# Reading a nanobody interface with a MoaD family protein

Target, a MoaD family protein from Methanosarcinaceae: MANVKVKLFANLREIAQTSSLSLTGDSVKEVLLSLTEQYPALKELVFEAGTDAKLCGYINVFLNGNNIKHMEGLETVLSDDDELGIFPPVSGG

Starting binder, a nanobody (VHH): DVQLQASGGGSVQAGGSLRLSCVASQNIDSFAVMGWYRQVPGSQRERVALIVRDTGYYAGSVEGRFTISRDNAKNSIYLQMNNLKPEDSAVYYCRAVSRRGYWGQGTQVTVSS

Folding the sequences together gives this model.
């Protein structure tokens, strides 16, 4: 399992009351599941209702500055010291 | 800029109820996260309740007694406070968060024993 730094922005930061935390997981999905288990209120903003298989359409996830939609999405494999940034949609978008 | 107007505070005996209202100056559909915070003198402002979309989340000290709700048609959120205790006395502030956060002015709640 990789040790990953997770950075939270905007209303996600409000819910978690922190801007960053460390989590472990082998994939983006595993790390996001751990995040939403620790902060249940994030689940409704991170995953589509009734599933852990699909990101909410309003959420952007970046791995080391690269949007995971251009990678393997939730199945993207993680390495130690990777950084995930989780953002609400950009202004106007 | 978003303006938030909080109201509904007042004085009540322990065991009583109050309903706080917070009206936004614009449509609140874009605020997936809104909430209520409170502050007693000498303490940091503490989170009392959040509403994430339509689901409420509560501090342990108020769970089961307080209910947060939203009415998008009225651009408002509410905090129904039941079975009030003296330790609930505080200034209550509403909060709306999108890319940035906005605070309302406070409304005083005073619960006498």
């Amino acid at each position: 399992m990789a040790n990953v730094k997770v950075k939270l922005f905007a209303n996600l930061r409000e819910i978690a009351q922190t801007s960053s935390l460390s989590l472990t997981g082998d994939s983006v999905k595993e790390v996001l599941l751990s995040l939403t288990e620790q902060y249940p209120a994030l689940k409704e903003l991170v995953f589509e209702a009734g599933t852990d298989a699909k990101l909410c359409g309003y959420i952007n996830v970046f791995l080391n500055g690269n949007n995971i939609k251009h990678m393997e999405g939730l199945e993207t494999v993680l390495s130690d010291d990777d950084e995930l940034g989780i953002f609400p949609p950009v202004s106007g978008g | 800029d978003v303006q938030l107007q909080a109201s509904g505070g007042g004085s009540v005996q322990a065991g009583g109820s109050l309903r706080l209202s917070c009206v936004a100056s614009q449509n609140i559909d874009s605020f997936a996260v809104m909430g209520w915070y409170r502050q007693v003198p000498g303490s940091q402002r503490e989170r009392v309740a959040l509403i994430v979309r339509d689901t409420g989340y509560y501090a342990g000290s108020v769970e089961g007694r307080f209910t947060i709700s939203r009415d998008n048609a009225k651009n408002s959120i509410y905090l129904q406070m039941n079975n009030l205790k003296p330790e609930d006395s505080a200034v209550y502030y509403c909060r709306a968060v999108s890319r940035r956060g906005y605070w309302g002015q406070g409304t005083q709640v005073t619960v006498s024993s």

Residues are numbered sequentially along each chain, not by an antibody scheme. The site centered on the target's helical residues N11, E14, I15, A41, E44 and L45, with loops nearby.

In the starting binder, V33 of CDR1 lay against target N11 and I15, while CDR2 covered I15, A41, E44 and L45. CDR3 met N11 and E14. Framework Y37 hydrogen-bonded to target E14, and framework R47 to the backbone of E14 and I15.

All structures and effects described here were predicted by computation and judged at the interface, not measured. Each step applied one or more swaps to the parent, the best design up to that point.

## 1. L50->F

The swap L50->F in CDR2 was computed to be favorable. Leucine had rested on target I15, and phenylalanine kept that contact while reaching A41. The larger ring plausibly covered more of this nonpolar patch. Packing against target E44 also passed from binder T55 to V52. This design became the parent.

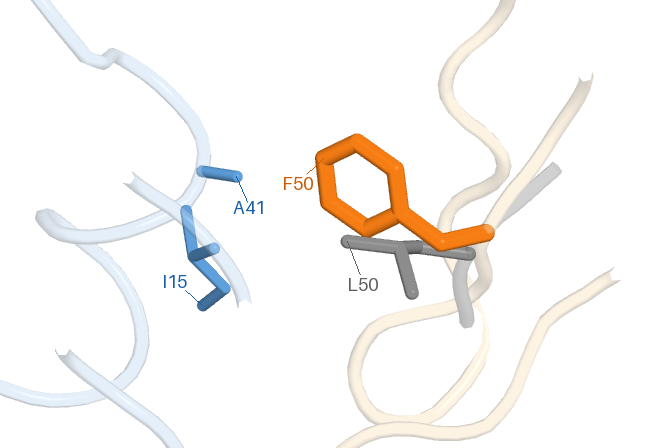
L50->F near target I15 and A41, with the old side chain in gray, the new one in orange and target residues in blue. Only one of the repeated predictions is pictured each time, with dashes for its possible hydrogen bonds; only those that persist from model to model count as bonds in the text.

## 2. R95->H

R95->H in CDR3 was computed to be strongly unfavorable. Arginine had lain along target E14 and formed a salt bridge with it, whereas the variant had no reliable predicted pose. Histidine is shorter and mostly uncharged at neutral pH, so it probably could not replace that pairing. R95 stayed.

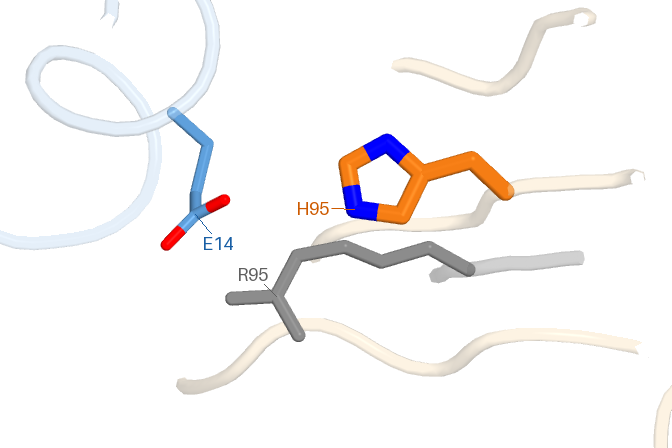
R95->H beside target E14.

## 3. Y57->F

For Y57->F in CDR2, the computed effect was strongly unfavorable. Tyrosine had packed against target A41 and hydrogen-bonded to E44. Phenylalanine lacks only the hydroxyl, yet the complex could no longer be modelled with confidence. This suggested that the ring's polar tip mattered beside the glutamate, and Y57 was retained.

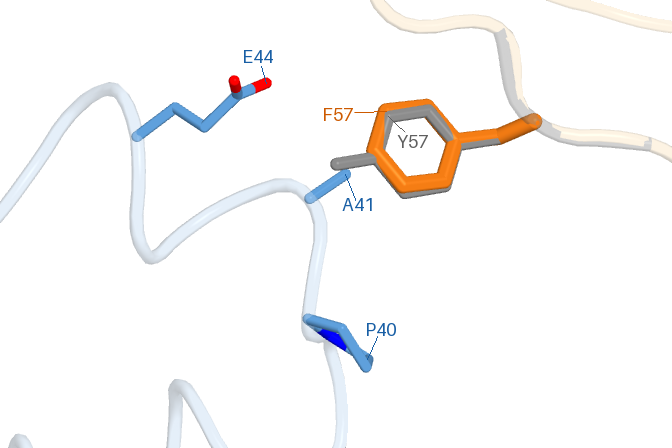
Y57->F laid onto the parent's pose, with target P40, A41 and E44.

## 4. Y57->M

Y57->M was also computed to be strongly unfavorable, and no dependable pose emerged. Methionine offers a flexible, greasy chain for target A41, but neither a ring nor a hydroxyl for E44. As with phenylalanine, hydrophobicity alone seemed insufficient, and the parent stood.

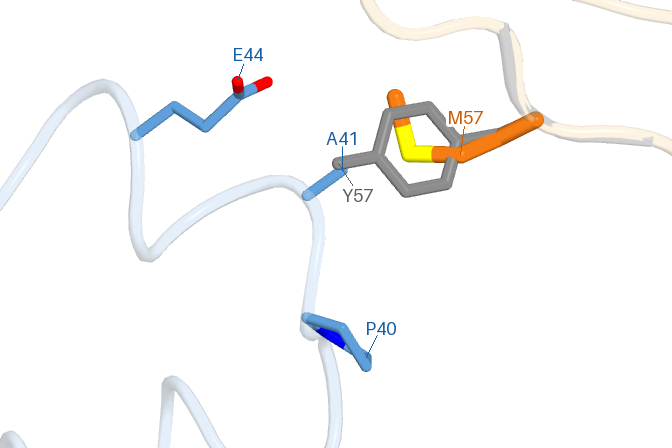
Y57->M placed on the parent's pose, near target P40, A41 and E44.

## 5. R53->Q + S98->G

Together, R53->Q + S98->G were computed to be strongly unfavorable. In CDR2, R53 had hydrogen-bonded to the backbone of target E44, while S98 in CDR3 only grazed A10 and N11. Glutamine may have been too short for that bond, or glycine may have loosened CDR3. The variant's placement was too uncertain to say, and neither swap was kept.

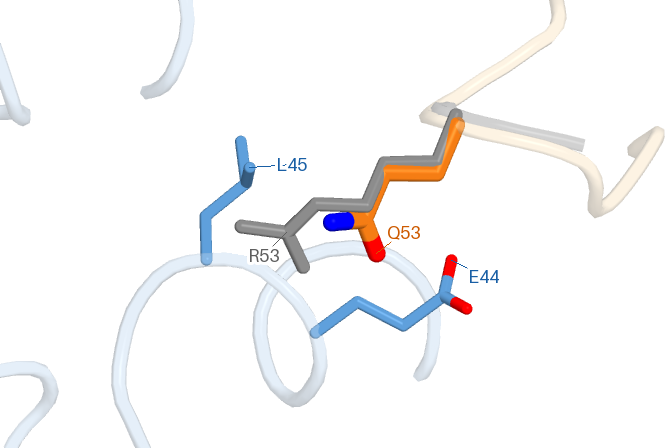
R53->Q overlaid on the parent's pose, beside target E44 and L45.

## 6. V33->M + V52->K

The pair V33->M + V52->K was computed to be highly unfavorable. Binder V33 had sat against target N11 and I15, and V52 against I15, E44 and L45. No trustworthy pose was found afterward. Longer side chains could have crowded the area around I15, and lysine would have brought a charge to a largely nonpolar patch. Both valines remained.

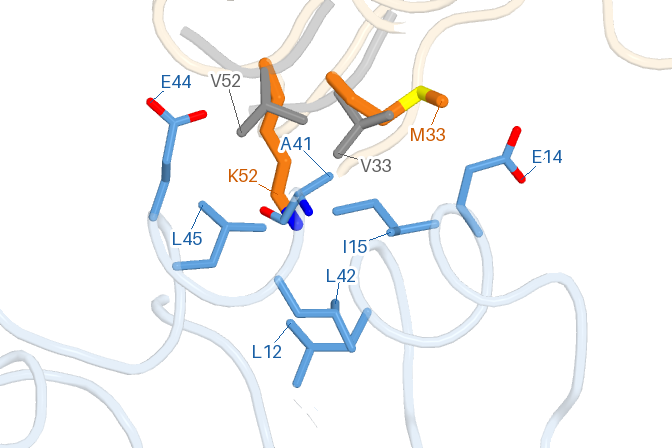
V33->M + V52->K laid onto the parent's pose, with target residues including I15, E44 and L45.

## 7. V97->A

V97->A in CDR3 was computed to be unfavorable. Valine had touched both target N11 and E14, but alanine reached only E14, and binder V33 lost its contact with N11 too. Valine's extra methyl groups apparently filled useful space, a reminder that polar target residues also offer packing surfaces. The parent kept V97.

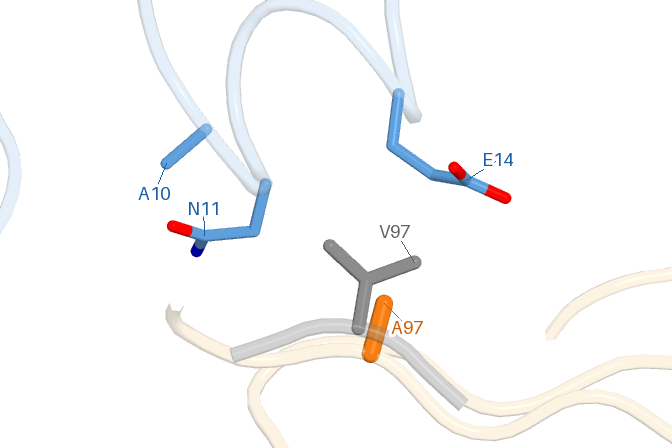
V97->A near target A10, N11 and E14.

## 8. A32->L + R99->I

The combination A32->L + R99->I was computed to be favorable. In CDR1, alanine had touched target N11, and leucine reached L45 instead. In CDR3, arginine had only brushed target A10, whereas isoleucine settled against P88. Binder S98 also regained the backbone-to-backbone hydrogen bond with N11 seen in the starting design.

Both new side chains met nonpolar partners, which could explain the gain, although their shares could not be separated. Both entered the new parent.

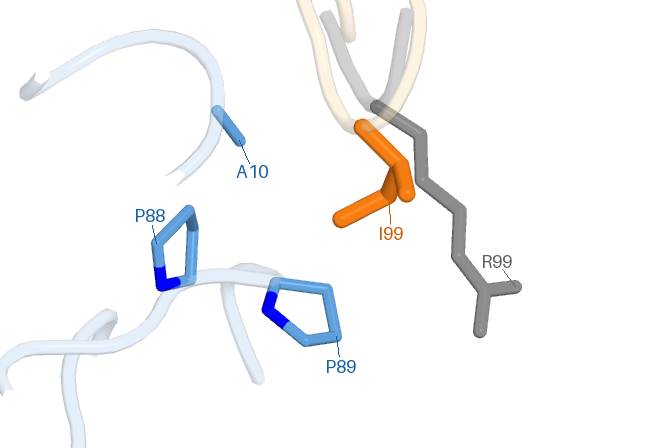
R99->I near target A10, P88 and P89.

## 9. T55->L + S98->D

T55->L + S98->D was computed to be favorable as a pair. In CDR2, threonine's hydrogen bond to target E44 gave way to leucine packing, presumably on the glutamate's carbon chain. D98 kept the backbone bond that serine had made with target N11, and binder V33 gained contact with E14.

The contacts showed no particular role for the aspartate side chain, and neither swap could be credited alone. Both were carried forward.

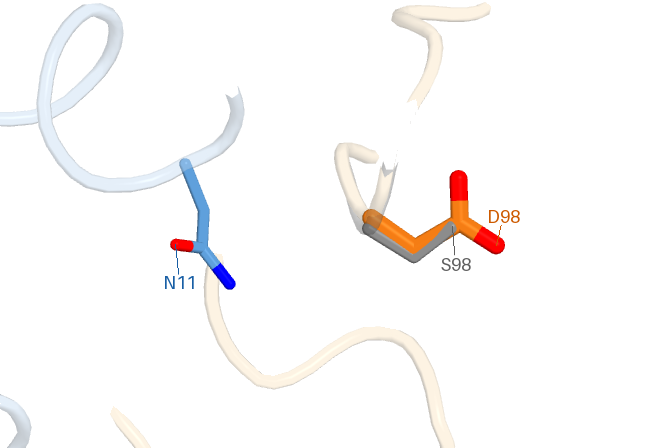
S98->D beside target N11.

## 10. L32->I

On its own, L32->I was computed to be unfavorable. In this parent, leucine lay against target L45 and P89, while isoleucine only skimmed N11 and L45. Elsewhere, binder V33 lost contact with target E14, I99 lost contact with V90, and R53 lost its bond to the E44 backbone.

These isomers are similarly hydrophobic, so shape was the likely cause: isoleucine branches closer to the backbone. L32 stayed.

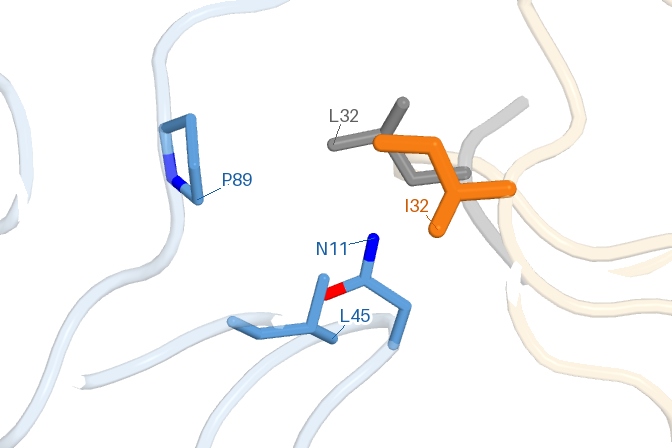
L32->I among target N11, L45 and P89.

## 11. L32->A + D98->S

L32->A + D98->S restored two starting residues and was computed to be strongly unfavorable. Alanine touched target N11 and L45 but fell short of P89. Serine made only glancing contact with A10 and N11, without the backbone bond, and binder V33 came away from E14.

Serine had supported that bond earlier, so its loss may have reflected how both loops sat together. The parent was unchanged.

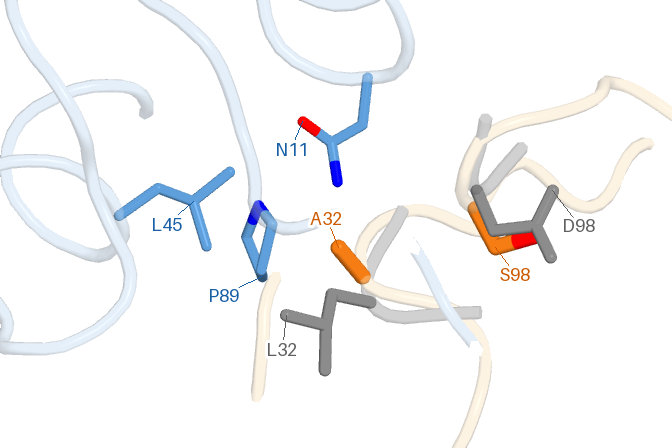
L32->A + D98->S, with target N11, L45 and P89.

## 12. L32->D + L55->N

A strongly unfavorable effect was computed for L32->D + L55->N. D32 hydrogen-bonded to target N11 and packed against N11 and L45, but gave up P89. N55 replaced packing on target E44 with a hydrogen bond. Meanwhile, binder D98 lost its backbone bond to N11, and I99 left V90.

Polar groups must shed water to enter an interface, and the new bonds probably did not repay that cost and the lost contacts. Both leucines were kept.

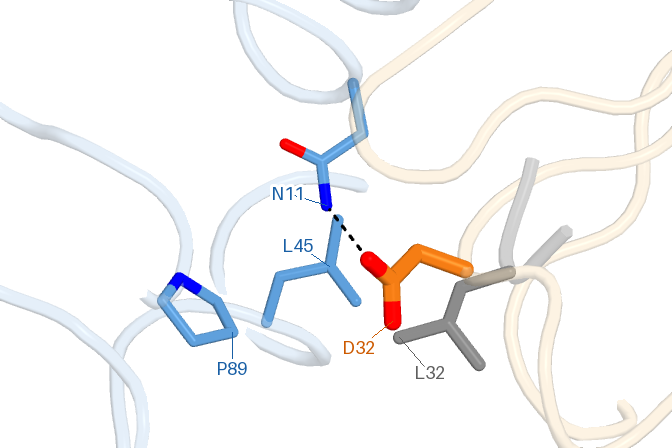
L32->D near target N11, L45 and P89.

## 13. R53->N + V97->I

R53->N + V97->I was computed to be very unfavorable and yielded no credible pose. Asparagine may have lacked arginine's reach to the backbone of target E44. Alternatively, isoleucine may have overfilled the space valine occupied against target N11 and E14. Neither explanation was tested alone, and neither swap was adopted.

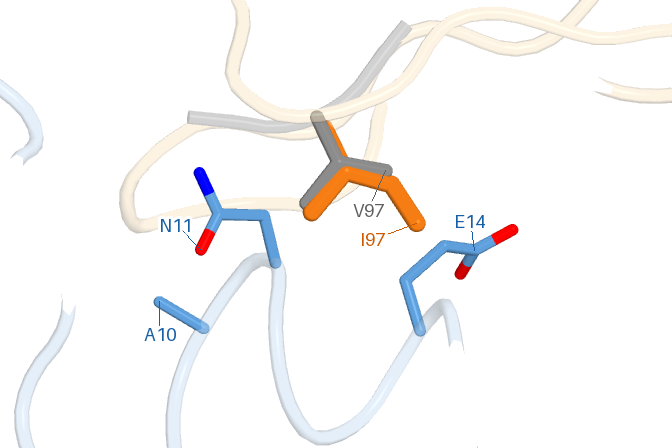
V97->I placed on the parent's pose, near target A10, N11 and E14.

## 14. D29->L + R95->P

With D29->L + R95->P, the computed outcome was strongly unfavorable, and the binder could not be placed reliably. D29 in CDR1 had scarcely reached target G92, whereas R95 had supplied the salt bridge to E14. Proline removes that charge and constrains the backbone. The histidine result made position 95 the likelier cause, though position 29 could have contributed. The parent stood.

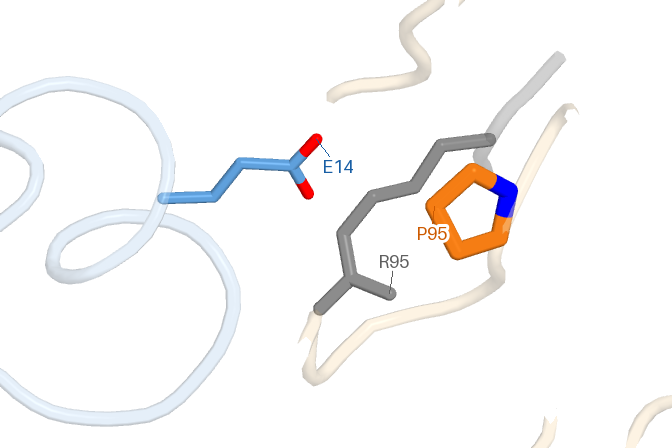
R95->P beside target E14.

## 15. L55->K + Y57->K

The double swap L55->K + Y57->K was computed to be strongly unfavorable. In this parent, L55 packed against target E44 and Y57 against A41, although Y57's earlier hydrogen bond was no longer seen. Lysines might seem natural partners for E44, but no convincing pose resulted. Nearby opposite charge apparently could not replace the existing fit, and both swaps were dropped.

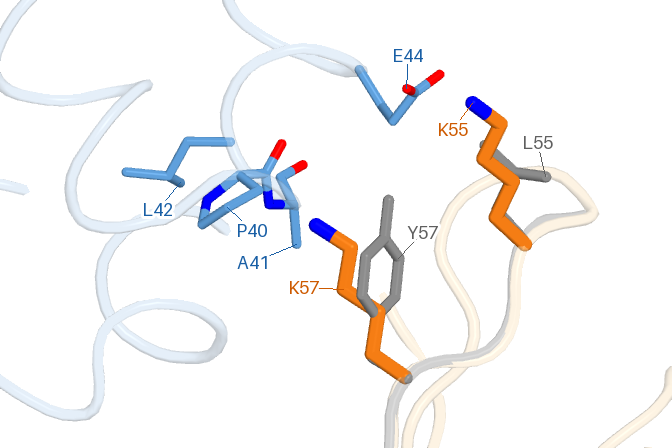
L55->K + Y57->K overlaid on the parent's pose, with target P40, A41, L42 and E44.

## 16. L55->Q + I99->R

L55->Q + I99->R was computed to be markedly unfavorable. Glutamine had little contact with target E44, where leucine had packed. Arginine still lay against target V90, as isoleucine had, but the binder shifted and D98 lost its backbone bond to N11. Either polar replacement could have unsettled the pose, and the parent was retained.

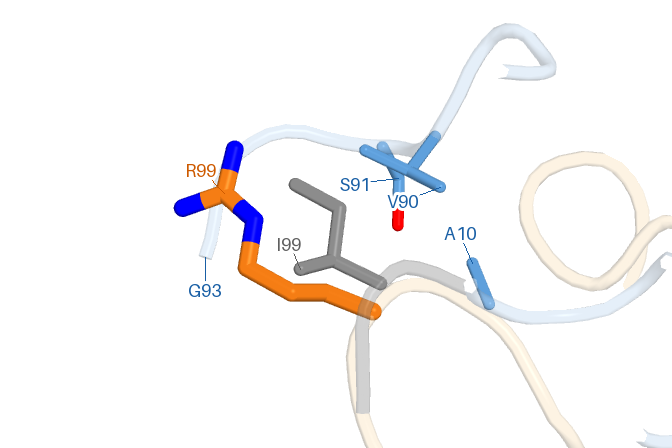
I99->R near target A10, V90, S91 and G93.

## 17. L55->I + V97->L

Though chemically conservative, L55->I + V97->L was computed to be strongly unfavorable. I55 still packed against target E44, and L97 against N11 and E14. The losses lay elsewhere: binder V33 left E14, V52 left I15, and D98 lost its backbone bond to N11. Added bulk at 97 or altered branching at 55 may have displaced these neighbors. Neither swap was kept.

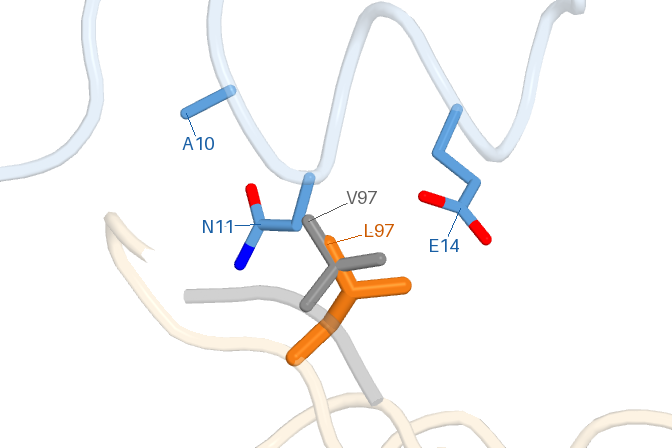
V97->L near target A10, N11 and E14.

## The best design and what the target favors

The best design came from step 9 and carried A32->L + L50->F + T55->L + S98->D + R99->I. These swaps together were computed to be strongly favorable relative to the start, and the interface was predicted with confidence.

Final sequence: DVQLQASGGGSVQAGGSLRLSCVASQNIDSFLVMGWYRQVPGSQRERVAFIVRDLGYYAGSVEGRFTISRDNAKNSIYLQMNNLKPEDSAVYYCRAVDIRGYWGQGTQVTVSS

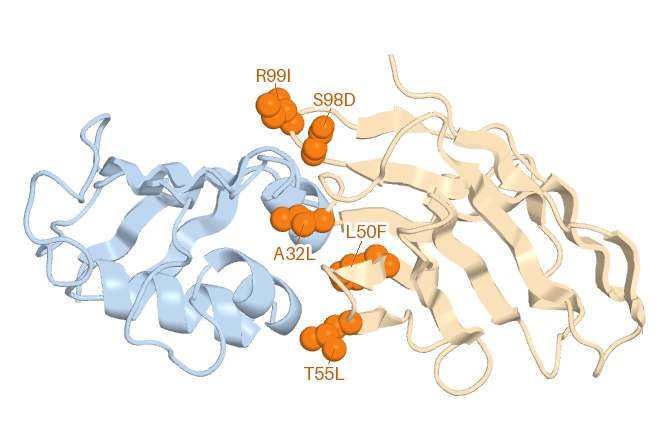
The whole final complex, with the target in pale blue, the binder in pale orange and side chains that differ from the start as orange spheres.

The predictions favored a closely fitted nonpolar surface. Binder F50 covered target I15 and A41, with compact V33 and V52 alongside, and L32 reached L45 and P89. At binder position 97, valine beat alanine against target N11 and E14, while larger residues fared badly in paired swaps. L55 on target E44 and I99 on V90 were also favored, though only in combinations.

Around that surface, the predictions favored keeping specific polar partners. Target E14 paired with binder R95, and with Y37, which, like R47, was never varied. Binder R53 bonded to the E44 backbone, and D98 to the N11 backbone. Position 57, beside target A41, preferred tyrosine to every replacement tried.

The predictions argued against removing R95 or Y57, trading the leucines at 32 and 55 for polar residues, or assuming that similar hydrophobic side chains were interchangeable. At this site, a well-fitting shape appeared to be worth more than an added hydrogen bond or charge.